Designing a minibinder against a YceI family protein

How does a small helical protein grip a surface made largely of loops? This site on a YceI family protein from Hyphomicrobiales mixes aliphatic and aromatic side chains, which can be shielded from water, with backbone groups that need hydrogen-bond partners.

Target sequence: MLTSSISIYRLAAAVAVLTAAGAASAAPRPFDVAHAQVAFDVNSIGFGKTHGEFRSVNGRLSLDFDRPQNSRVDFTVATGSIETGSRQLDDYIRKTFLDAGDFPEMRFRSTAVREIDGSHVDVTGDLTLHGVTRPLTVRVSVDATERGQPVRFTAVGVIRRSEFGIRAATPIVADEVAIRVATQAVPGR

Starting binder, 67 residues: MPKFSEAEFRSLARLFIPILRVLVDDASPEQAEKLRRVIRYLERVLDRGEDTEESQDAVEFIRIMLG

Computed backbone of the complex, before any changes:
Amino acid sequence: MLTSSISIYRLAAAVAVLTAAGAASAAPRPFDVAHAQVAFDVNSIGFGKTHGEFRSVNGRLSLDFDRPQNSRVDFTVATGSIETGSRQLDDYIRKTFLDAGDFPEMRFRSTAVREIDGSHVDVTGDLTLHGVTRPLTVRVSVDATERGQPVRFTAVGVIRRSEFGIRAATPIVADEVAIRVATQAVPGR
Amino acid sequence: MPKFSEAEFRSLARLFIPILRVLVDDASPEQAEKLRRVIRYLERVLDRGEDTEESQDAVEFIRIMLG
């Protein structure tokens, strides 16, 4: 009786077809970063919170909305582009905190993306800041509005600047730095 | 290179203490305690002669925030 041998071949062929079709439909797509805002907040004893924004931000995104774990994120920020609203404070941060002459860029490159729910993912990646690379996980909120419109992302995270060798003005300036990123993803060609 | 000479550093730290004490008098109880912590820091730096990279950076920060 050869029935079992025929059944094995038919099952293998069906699995191969389904696997190939699934793989073709799940590829990540490239996106460009638009209108990116990278901001930080840090507290100081007696002087309140310092807020700063970086004007020069570039990024590349490879997004898979069906399998978010296949997505990749790469952001680069020019450290010299910091603005706080005070030229004197900007110069101090640029020279003393960031050492922008020696470290003109900071970079975040994702290593893992984990879906939390339909509008939130955790992105873990390597943050290179002040010549030091450390893992950072950010919580990303995804706001997909109308079809054909750019997808909006807001990411929040916290770093400890001492882990990056940035000890300036300790203990007056706090170690924790809150990070916020807001951006749009525009489909790449 | 230090941001201030040793003499400049000590002079700035000494100058900031009475300025901060005036601010303490006008602050809420919570803010006053925070400002007193800054005063105690400067007093410790002066008493111990701690002219380090960190204390140089802290004095420069305080100068910016007070200016």

All structures and binding outcomes here are computational predictions, not experimental measurements. Each candidate carries mutations in the binder and is compared with the parent, the best design so far.

1. Binder Glu54 grazes target Arg167, Ala169 and Thr170, while Asp57 makes a backbone hydrogen bond with target Tyr92 and rests against Thr96 and Ala168. What follows from E54N and D57Q?

Result: The calculation favors this candidate, which becomes the parent. Asn54 hydrogen-bonds to the backbone of target Ala169 and Thr170, and Gln57 adds contact with Ala169, though binder Lys3 loses its bond to Thr96. Neutral amides may suit this loop because they can both donate and accept hydrogen bonds.

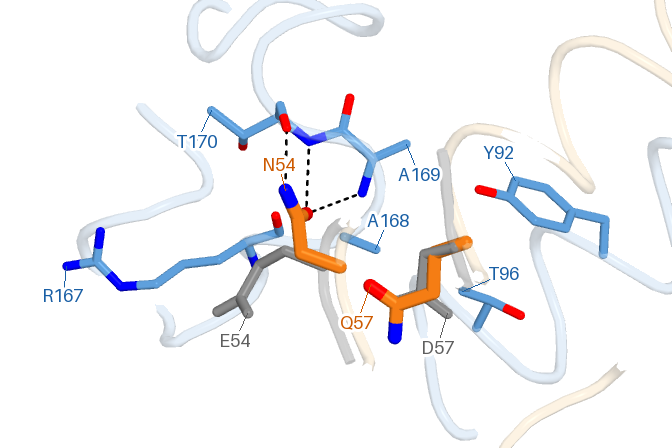
D57Q and E54N beside target Tyr92, Thr96 and Arg167 to Thr170, with old side chains gray, new ones orange and target residues blue. In every panel, a dashed line is a polar contact in that particular model; the text goes by what most predictions agree on, which may be fewer bonds.

2. In helix 2, Lys34 brushes target Ile45 and Gly46, and Leu35 lies against Gly46. In helix 3, Gln57 meets target Tyr92, Thr96, Ala168 and Ala169. How do K34E, L35Y and Q57S fare?

Result: The predicted effect is positive, and all three are carried forward. Glu34 and Ser57 hydrogen-bond to the backbone of target Gly46 and Ala169 respectively, while Tyr35 still covers Gly46. Anchoring both loops plausibly helps, but no mutation can be credited alone.

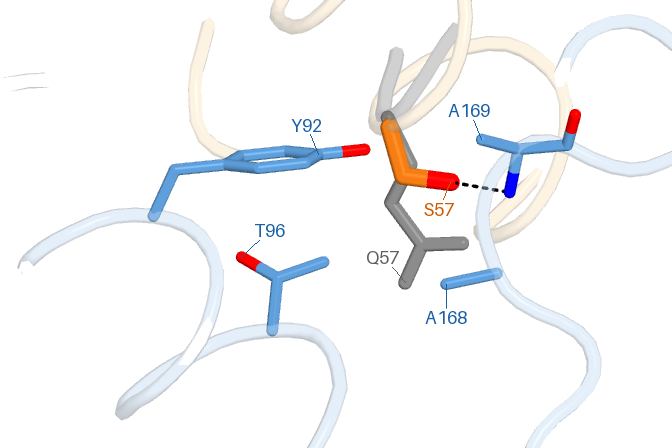
Q57S near target Tyr92, Thr96, Ala168 and Ala169.

3. Lys3 has no steady target contact, Leu20 grazes target Phe47, Glu34 bonds to Gly46, and Tyr41 lies on Pro171 and Ile172. What happens with K3R, L20A, E34I and Y41H?

Result: They are predicted to be severely damaging, and no reliable binding pose emerges. Isoleucine's side chain cannot hydrogen-bond, and histidine offers less nonpolar surface than tyrosine; either could matter.

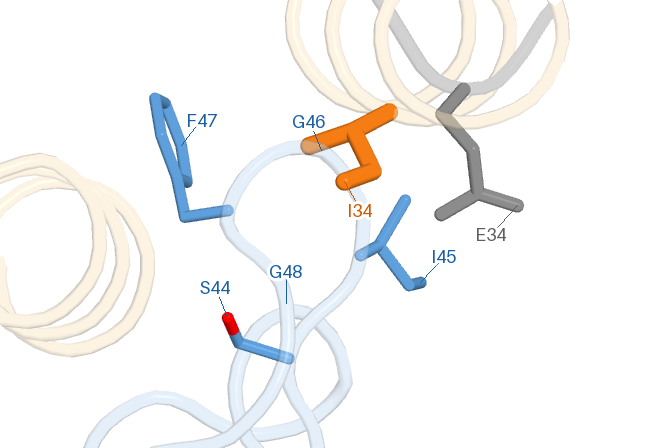
E34I, overlaid on the parent's pose, near target Ser44 to Gly48.

4. Asn54 now only skims the target loop from Arg167 to Thr170. Glu60 touches target Tyr92, and Met65 touches Phe47. What is the effect of N54E, E60L and M65K?

Result: The calculation strongly disfavors the candidate and cannot place it with confidence. One suspect is Lys65, which would bring a charge to a nonpolar contact.

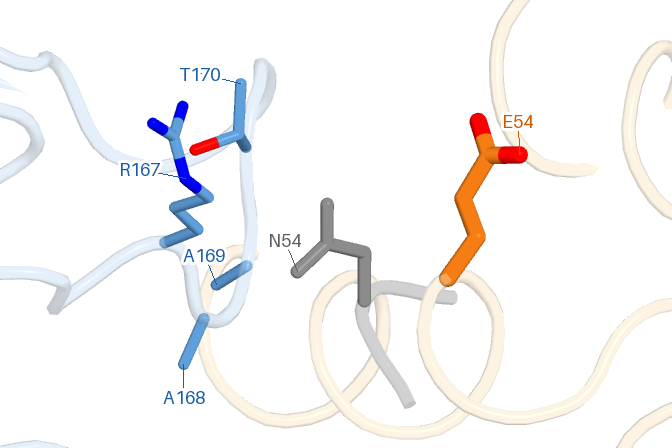
N54E, overlaid on the parent's pose, near target Arg167 to Thr170.

5. Arg37 rests on target Ile45 and Met65 on Phe47, while Phe61 reaches target Ser44, Leu89, Tyr92, Ile172 and Val173. How do R37N, F61N and M65Q compare with the parent?

Result: The predicted effect is sharply negative, and the pose is uncertain. Amides at 61 and 65 probably cannot replace the hydrophobic surface removed.

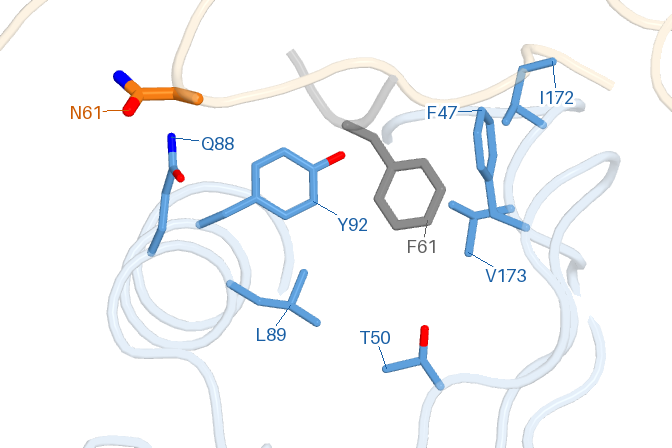
F61N, overlaid on the parent's pose, among target Phe47, Leu89, Tyr92, Ile172 and Val173.

6. Ile64 nestles against target Gln88, Leu89 and Tyr92, with Arg37 on Ile45 and Met65 on Phe47. What comes of R37L, I64S and M65I?

Result: This set is heavily disfavored by the calculation, with no dependable pose. Serine likely leaves the target's helix poorly covered, and branched isoleucine may not reach where flexible methionine does.

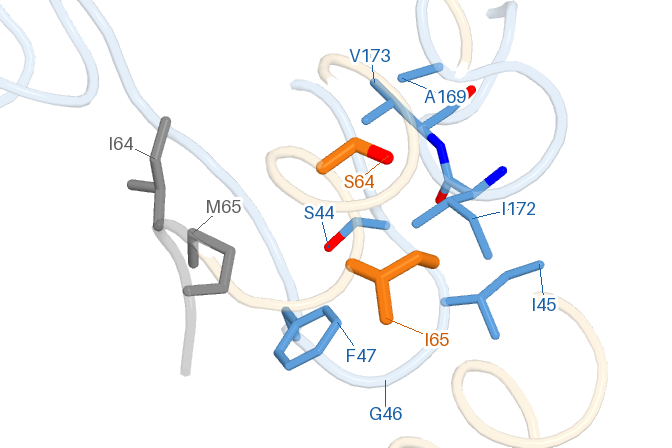
I64S and M65I, overlaid on the parent's pose, with target Ser44 to Phe47, Ile172 and Val173.

7. Asn54 lightly touches target Arg167 to Thr170, and the terminal Gly67 has no steady partner. What do N54E and G67S do?

Result: The pair is predicted to be very damaging. Glu54 meets target Arg167, Ser67 hydrogen-bonds to Gln88, and some packing is gained elsewhere. However, binder Gln31 and Glu34 lose their bonds to target Gly46, and Tyr35 shifts to Ile45. That lost anchorage may be the cost, though the contacts do not show why these distant mutations would cause it.

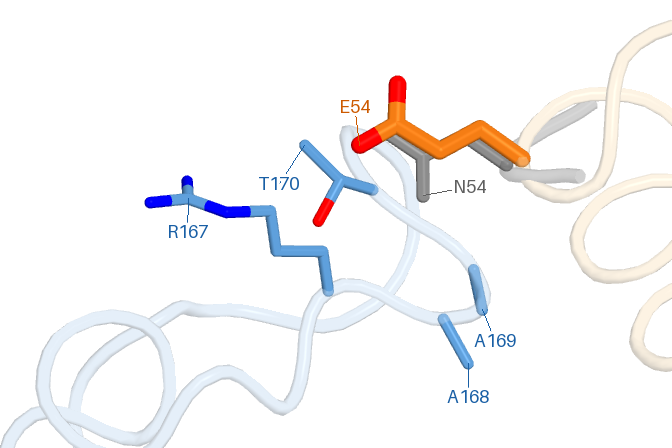
N54E beside target Arg167 to Thr170.

8. Ala58 sits against target Ala169, Glu60 against Tyr92, and Phe61 among Leu89, Tyr92, Ile172 and Val173. What follows from A58W, E60I and F61Y?

Result: A large negative effect is predicted, and the binder finds no convincing pose. Tryptophan may be too bulky for alanine's space, and the tyrosine hydroxyl may be awkward in nonpolar surroundings.

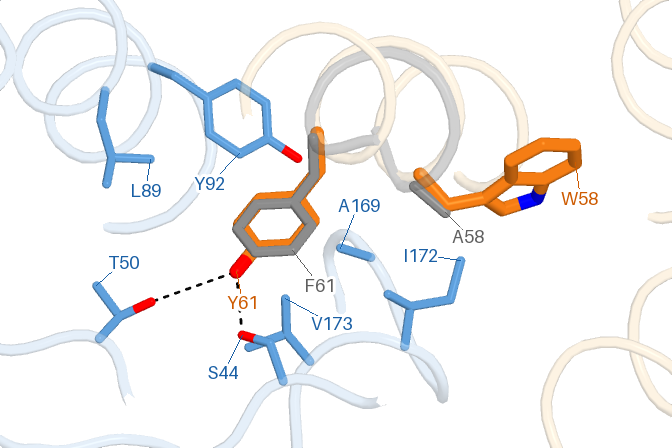
F61Y and A58W with target Leu89, Tyr92, Ala169, Ile172 and Val173.

9. Gln31 bonds to the backbone of target Gly46, Asn54 skims Arg167 to Thr170, and Ala58 touches Ala169. How do Q31R, N54W and A58Y fare?

Result: The calculation strongly disfavors them and leaves the placement unresolved. Two large rings could crowd the target's Ala169 loop, while arginine may not reproduce the Gly46 bond.

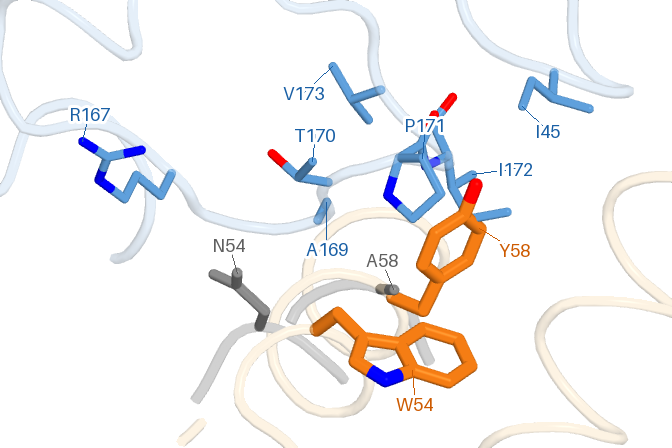
N54W and A58Y, overlaid on the parent's pose, near target Arg167 and Ala169 to Val173.

10. Glu34 bonds to target Gly46, Phe61 fills the space between Tyr92 and Ile172, and Met65 and Leu66 both touch Phe47. What happens with E34M, F61N, M65V and L66F?

Result: Severe damage is predicted, without a trustworthy pose. A hydrogen-bonding group and the central ring go together, and a larger residue at 66 apparently cannot compensate.

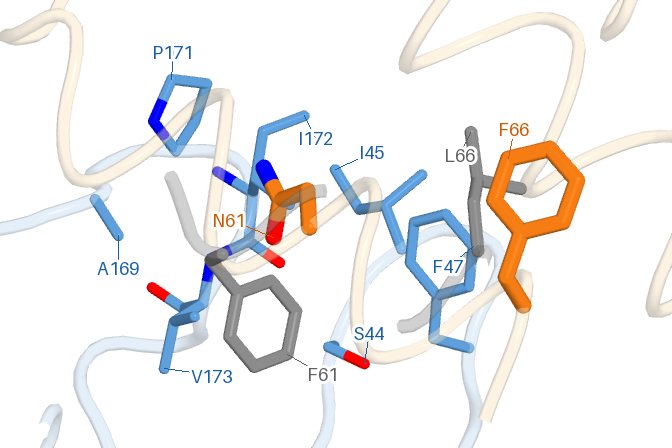
F61N and L66F, overlaid on the parent's pose, with target Ile45, Phe47, Ile172 and Val173.

11. Arg37 lies on target Ile45, and Glu60 on Tyr92. What is the effect of R37Q and E60L?

Result: They are predicted to be tolerated, with essentially no change, so the parent stays. Gln37 and Leu60 keep the same partners, suggesting that these contacts do not depend on charge. E60L is therefore unlikely to explain candidate 4 by itself.

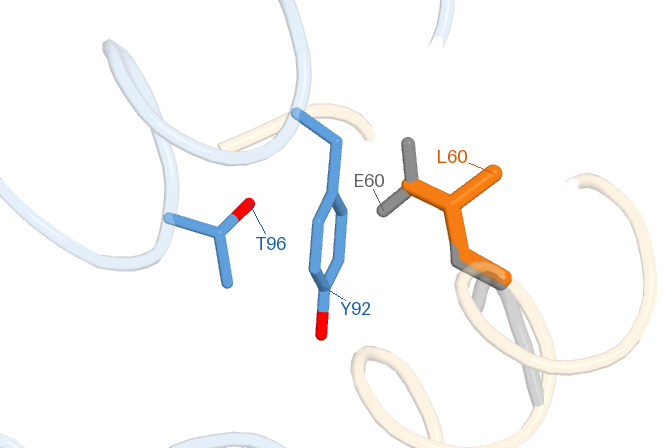
E60L beside target Tyr92 and Thr96.

12. Val24 and Asp25 in helix 1, like Gly67 at the end of the chain, make no steady target contact. What comes of V24A, D25R and G67S?

Result: The combination is predicted to be advantageous and becomes the parent. Ala24 and Arg25 remain off the interface, and Ser67 just brushes target Gln88, so the contacts do not explain the gain. G67S is also present in candidate 7, so its effect may depend on context.

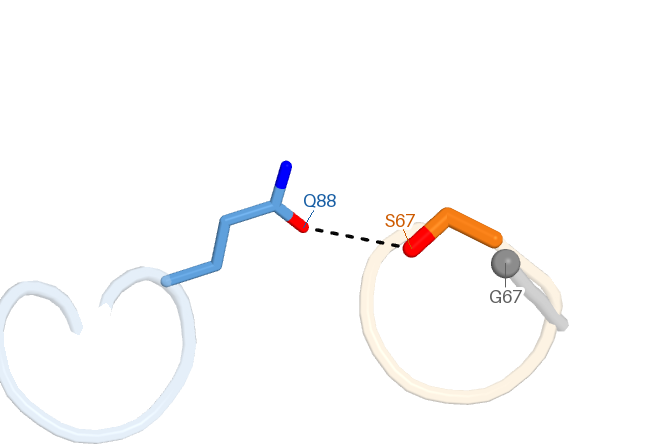
G67S near target Gln88.

13. Glu34 bonds to target Gly46, and Phe61 spans Ser44, Leu89, Tyr92, Ile172 and Val173. Ile62 touches target Phe47 and Ile172, and Leu66 touches Phe47. How do E34K, F61L, I62L and L66I compare?

Result: The predicted effect is strongly negative. Leu61 reaches only target Tyr92, Leu62 and Ile66 touch only Phe47, and Lys34 rests on Ile45 without the Gly46 bond. Binder Val38 also leaves Phe47. Hydrophobic character seems insufficient without the size and shape to fill the site.

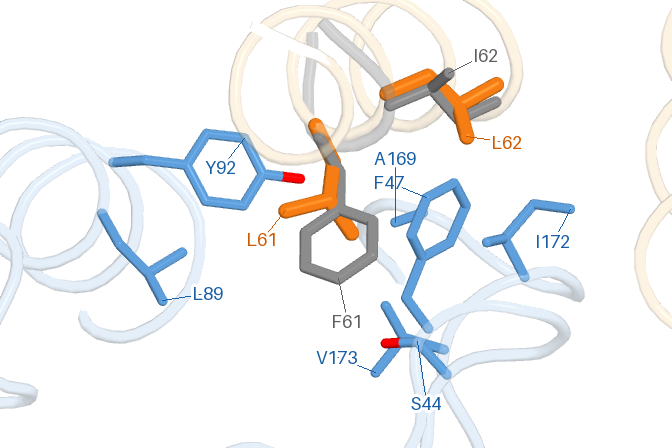
F61L and I62L among target Phe47, Leu89, Tyr92, Ile172 and Val173.

14. Val38 touches target Ile45 and Phe47, Glu34 bonds to Gly46, and Phe61 occupies the nonpolar center. What do E34D, V38F and F61Y do?

Result: The candidate is heavily disfavored by the calculation, despite added contacts. Phe38 reaches target Ile172, and Tyr61 hydrogen-bonds to Ser44 and gains Phe47 and Ala169. Yet neither the shorter Asp34 nor Gln31 bonds to target Gly46. As in candidate 7, extra packing may not repay that loss.

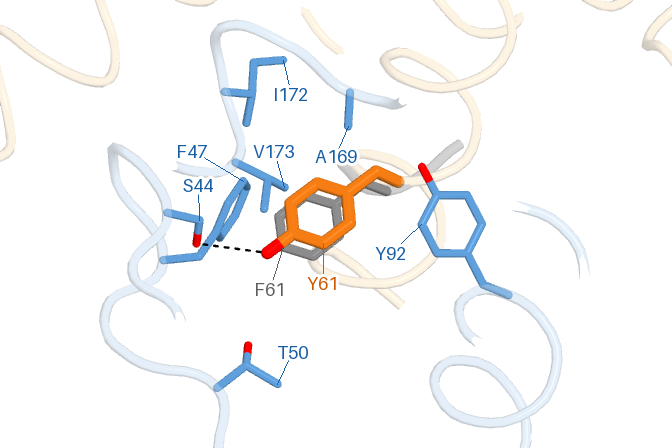
F61Y with target Ser44, Phe47, Tyr92, Ala169, Ile172 and Val173.

15. In this parent, Asn54 hydrogen-bonds to the backbone of target Ala169 and Thr170. Lys3 has no steady partner, Arg37 touches target Ile45, and Glu60 touches Tyr92. What follows from K3R, R37Q, N54E and E60L?

Result: The calculation favors all four together, giving a new parent. Glu54 trades the backbone bonds for a salt bridge with target Arg167, Gln37 and Leu60 keep their partners, and Arg3 stays clear. Binder Met1, Leu20 and Val38 gain contact with target Thr96, Phe47 and Ile172 respectively. The salt bridge may help, but N54E also appears in candidates 4 and 7, so its value seems conditional. Unlike in candidate 7, the Gly46 bonds survive.

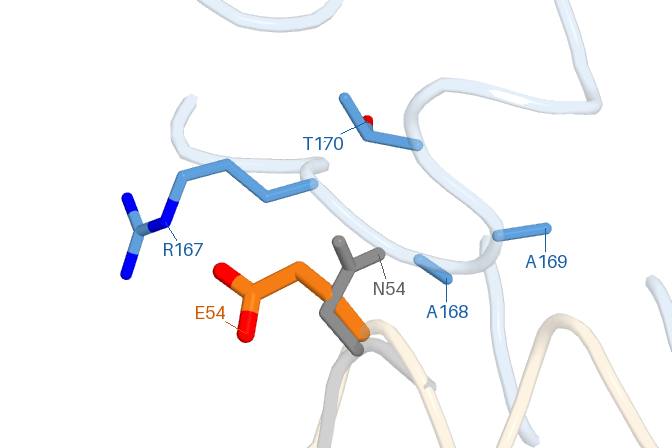
N54E alongside target Arg167 to Thr170.

16. Glu34 bonds to target Gly46, binder Asp47 has no steady target contact, and Met65 lies on target Phe47. How do E34Q, D47R and M65K fare?

Result: They are predicted to be highly damaging, with no credible pose. M65K recurs from candidate 4, again suggesting that charge is unwelcome there, although the other mutations may contribute.

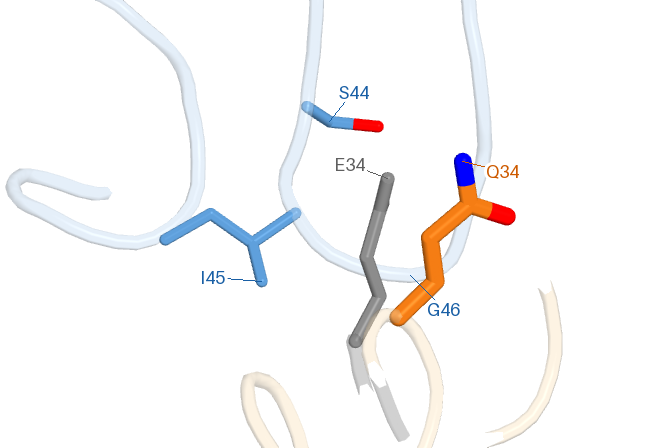
E34Q, overlaid on the parent's pose, near target Ser44, Ile45 and Gly46.

Candidate 15 is the overall best, with a confidently modelled interface, and the calculation favors it over the start by a wide margin. It combines K3R, V24A, D25R, K34E, L35Y, R37Q, D57S, E60L and G67S, with position 54 back at its original glutamate.

Final binder: MPRFSEAEFRSLARLFIPILRVLARDASPEQAEEYRQVIRYLERVLDRGEDTEESQSAVLFIRIMLS

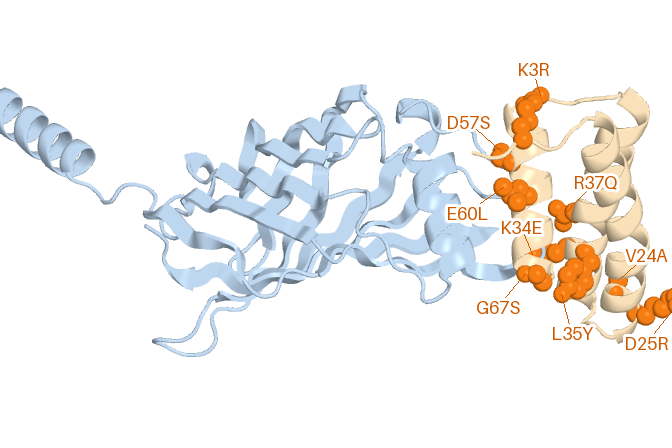
The final complex, with the target pale blue, the binder pale orange and side chains that differ from the start as orange spheres.

The predictions favor a closely fitted hydrophobic center. Binder Phe61 bridges target Phe47, Leu89, Tyr92, Ile172 and Val173, while Val38, Ile62, Met65 and Leu66 gather around target Phe47. Ile64 covers the helix bearing target Leu89, and Tyr41 covers Pro171 and Ile172. Every candidate that replaces Phe61 or Met65 is strongly disfavored, though always with other mutations present.

Around that center, the predictions favor polar side chains that reach the target's backbone: Gln31 and Glu34 for Gly46, and Ser57 for Ala169. Position 54 can use asparagine for backbone bonds or, in some settings, glutamate for target Arg167. Positions 37 and 60 accept neutral glutamine and leucine. The calculations argue against polar residues at 61, 64 or 65, large rings at 58, and added packing that comes at the expense of the hydrogen bonds to target Gly46.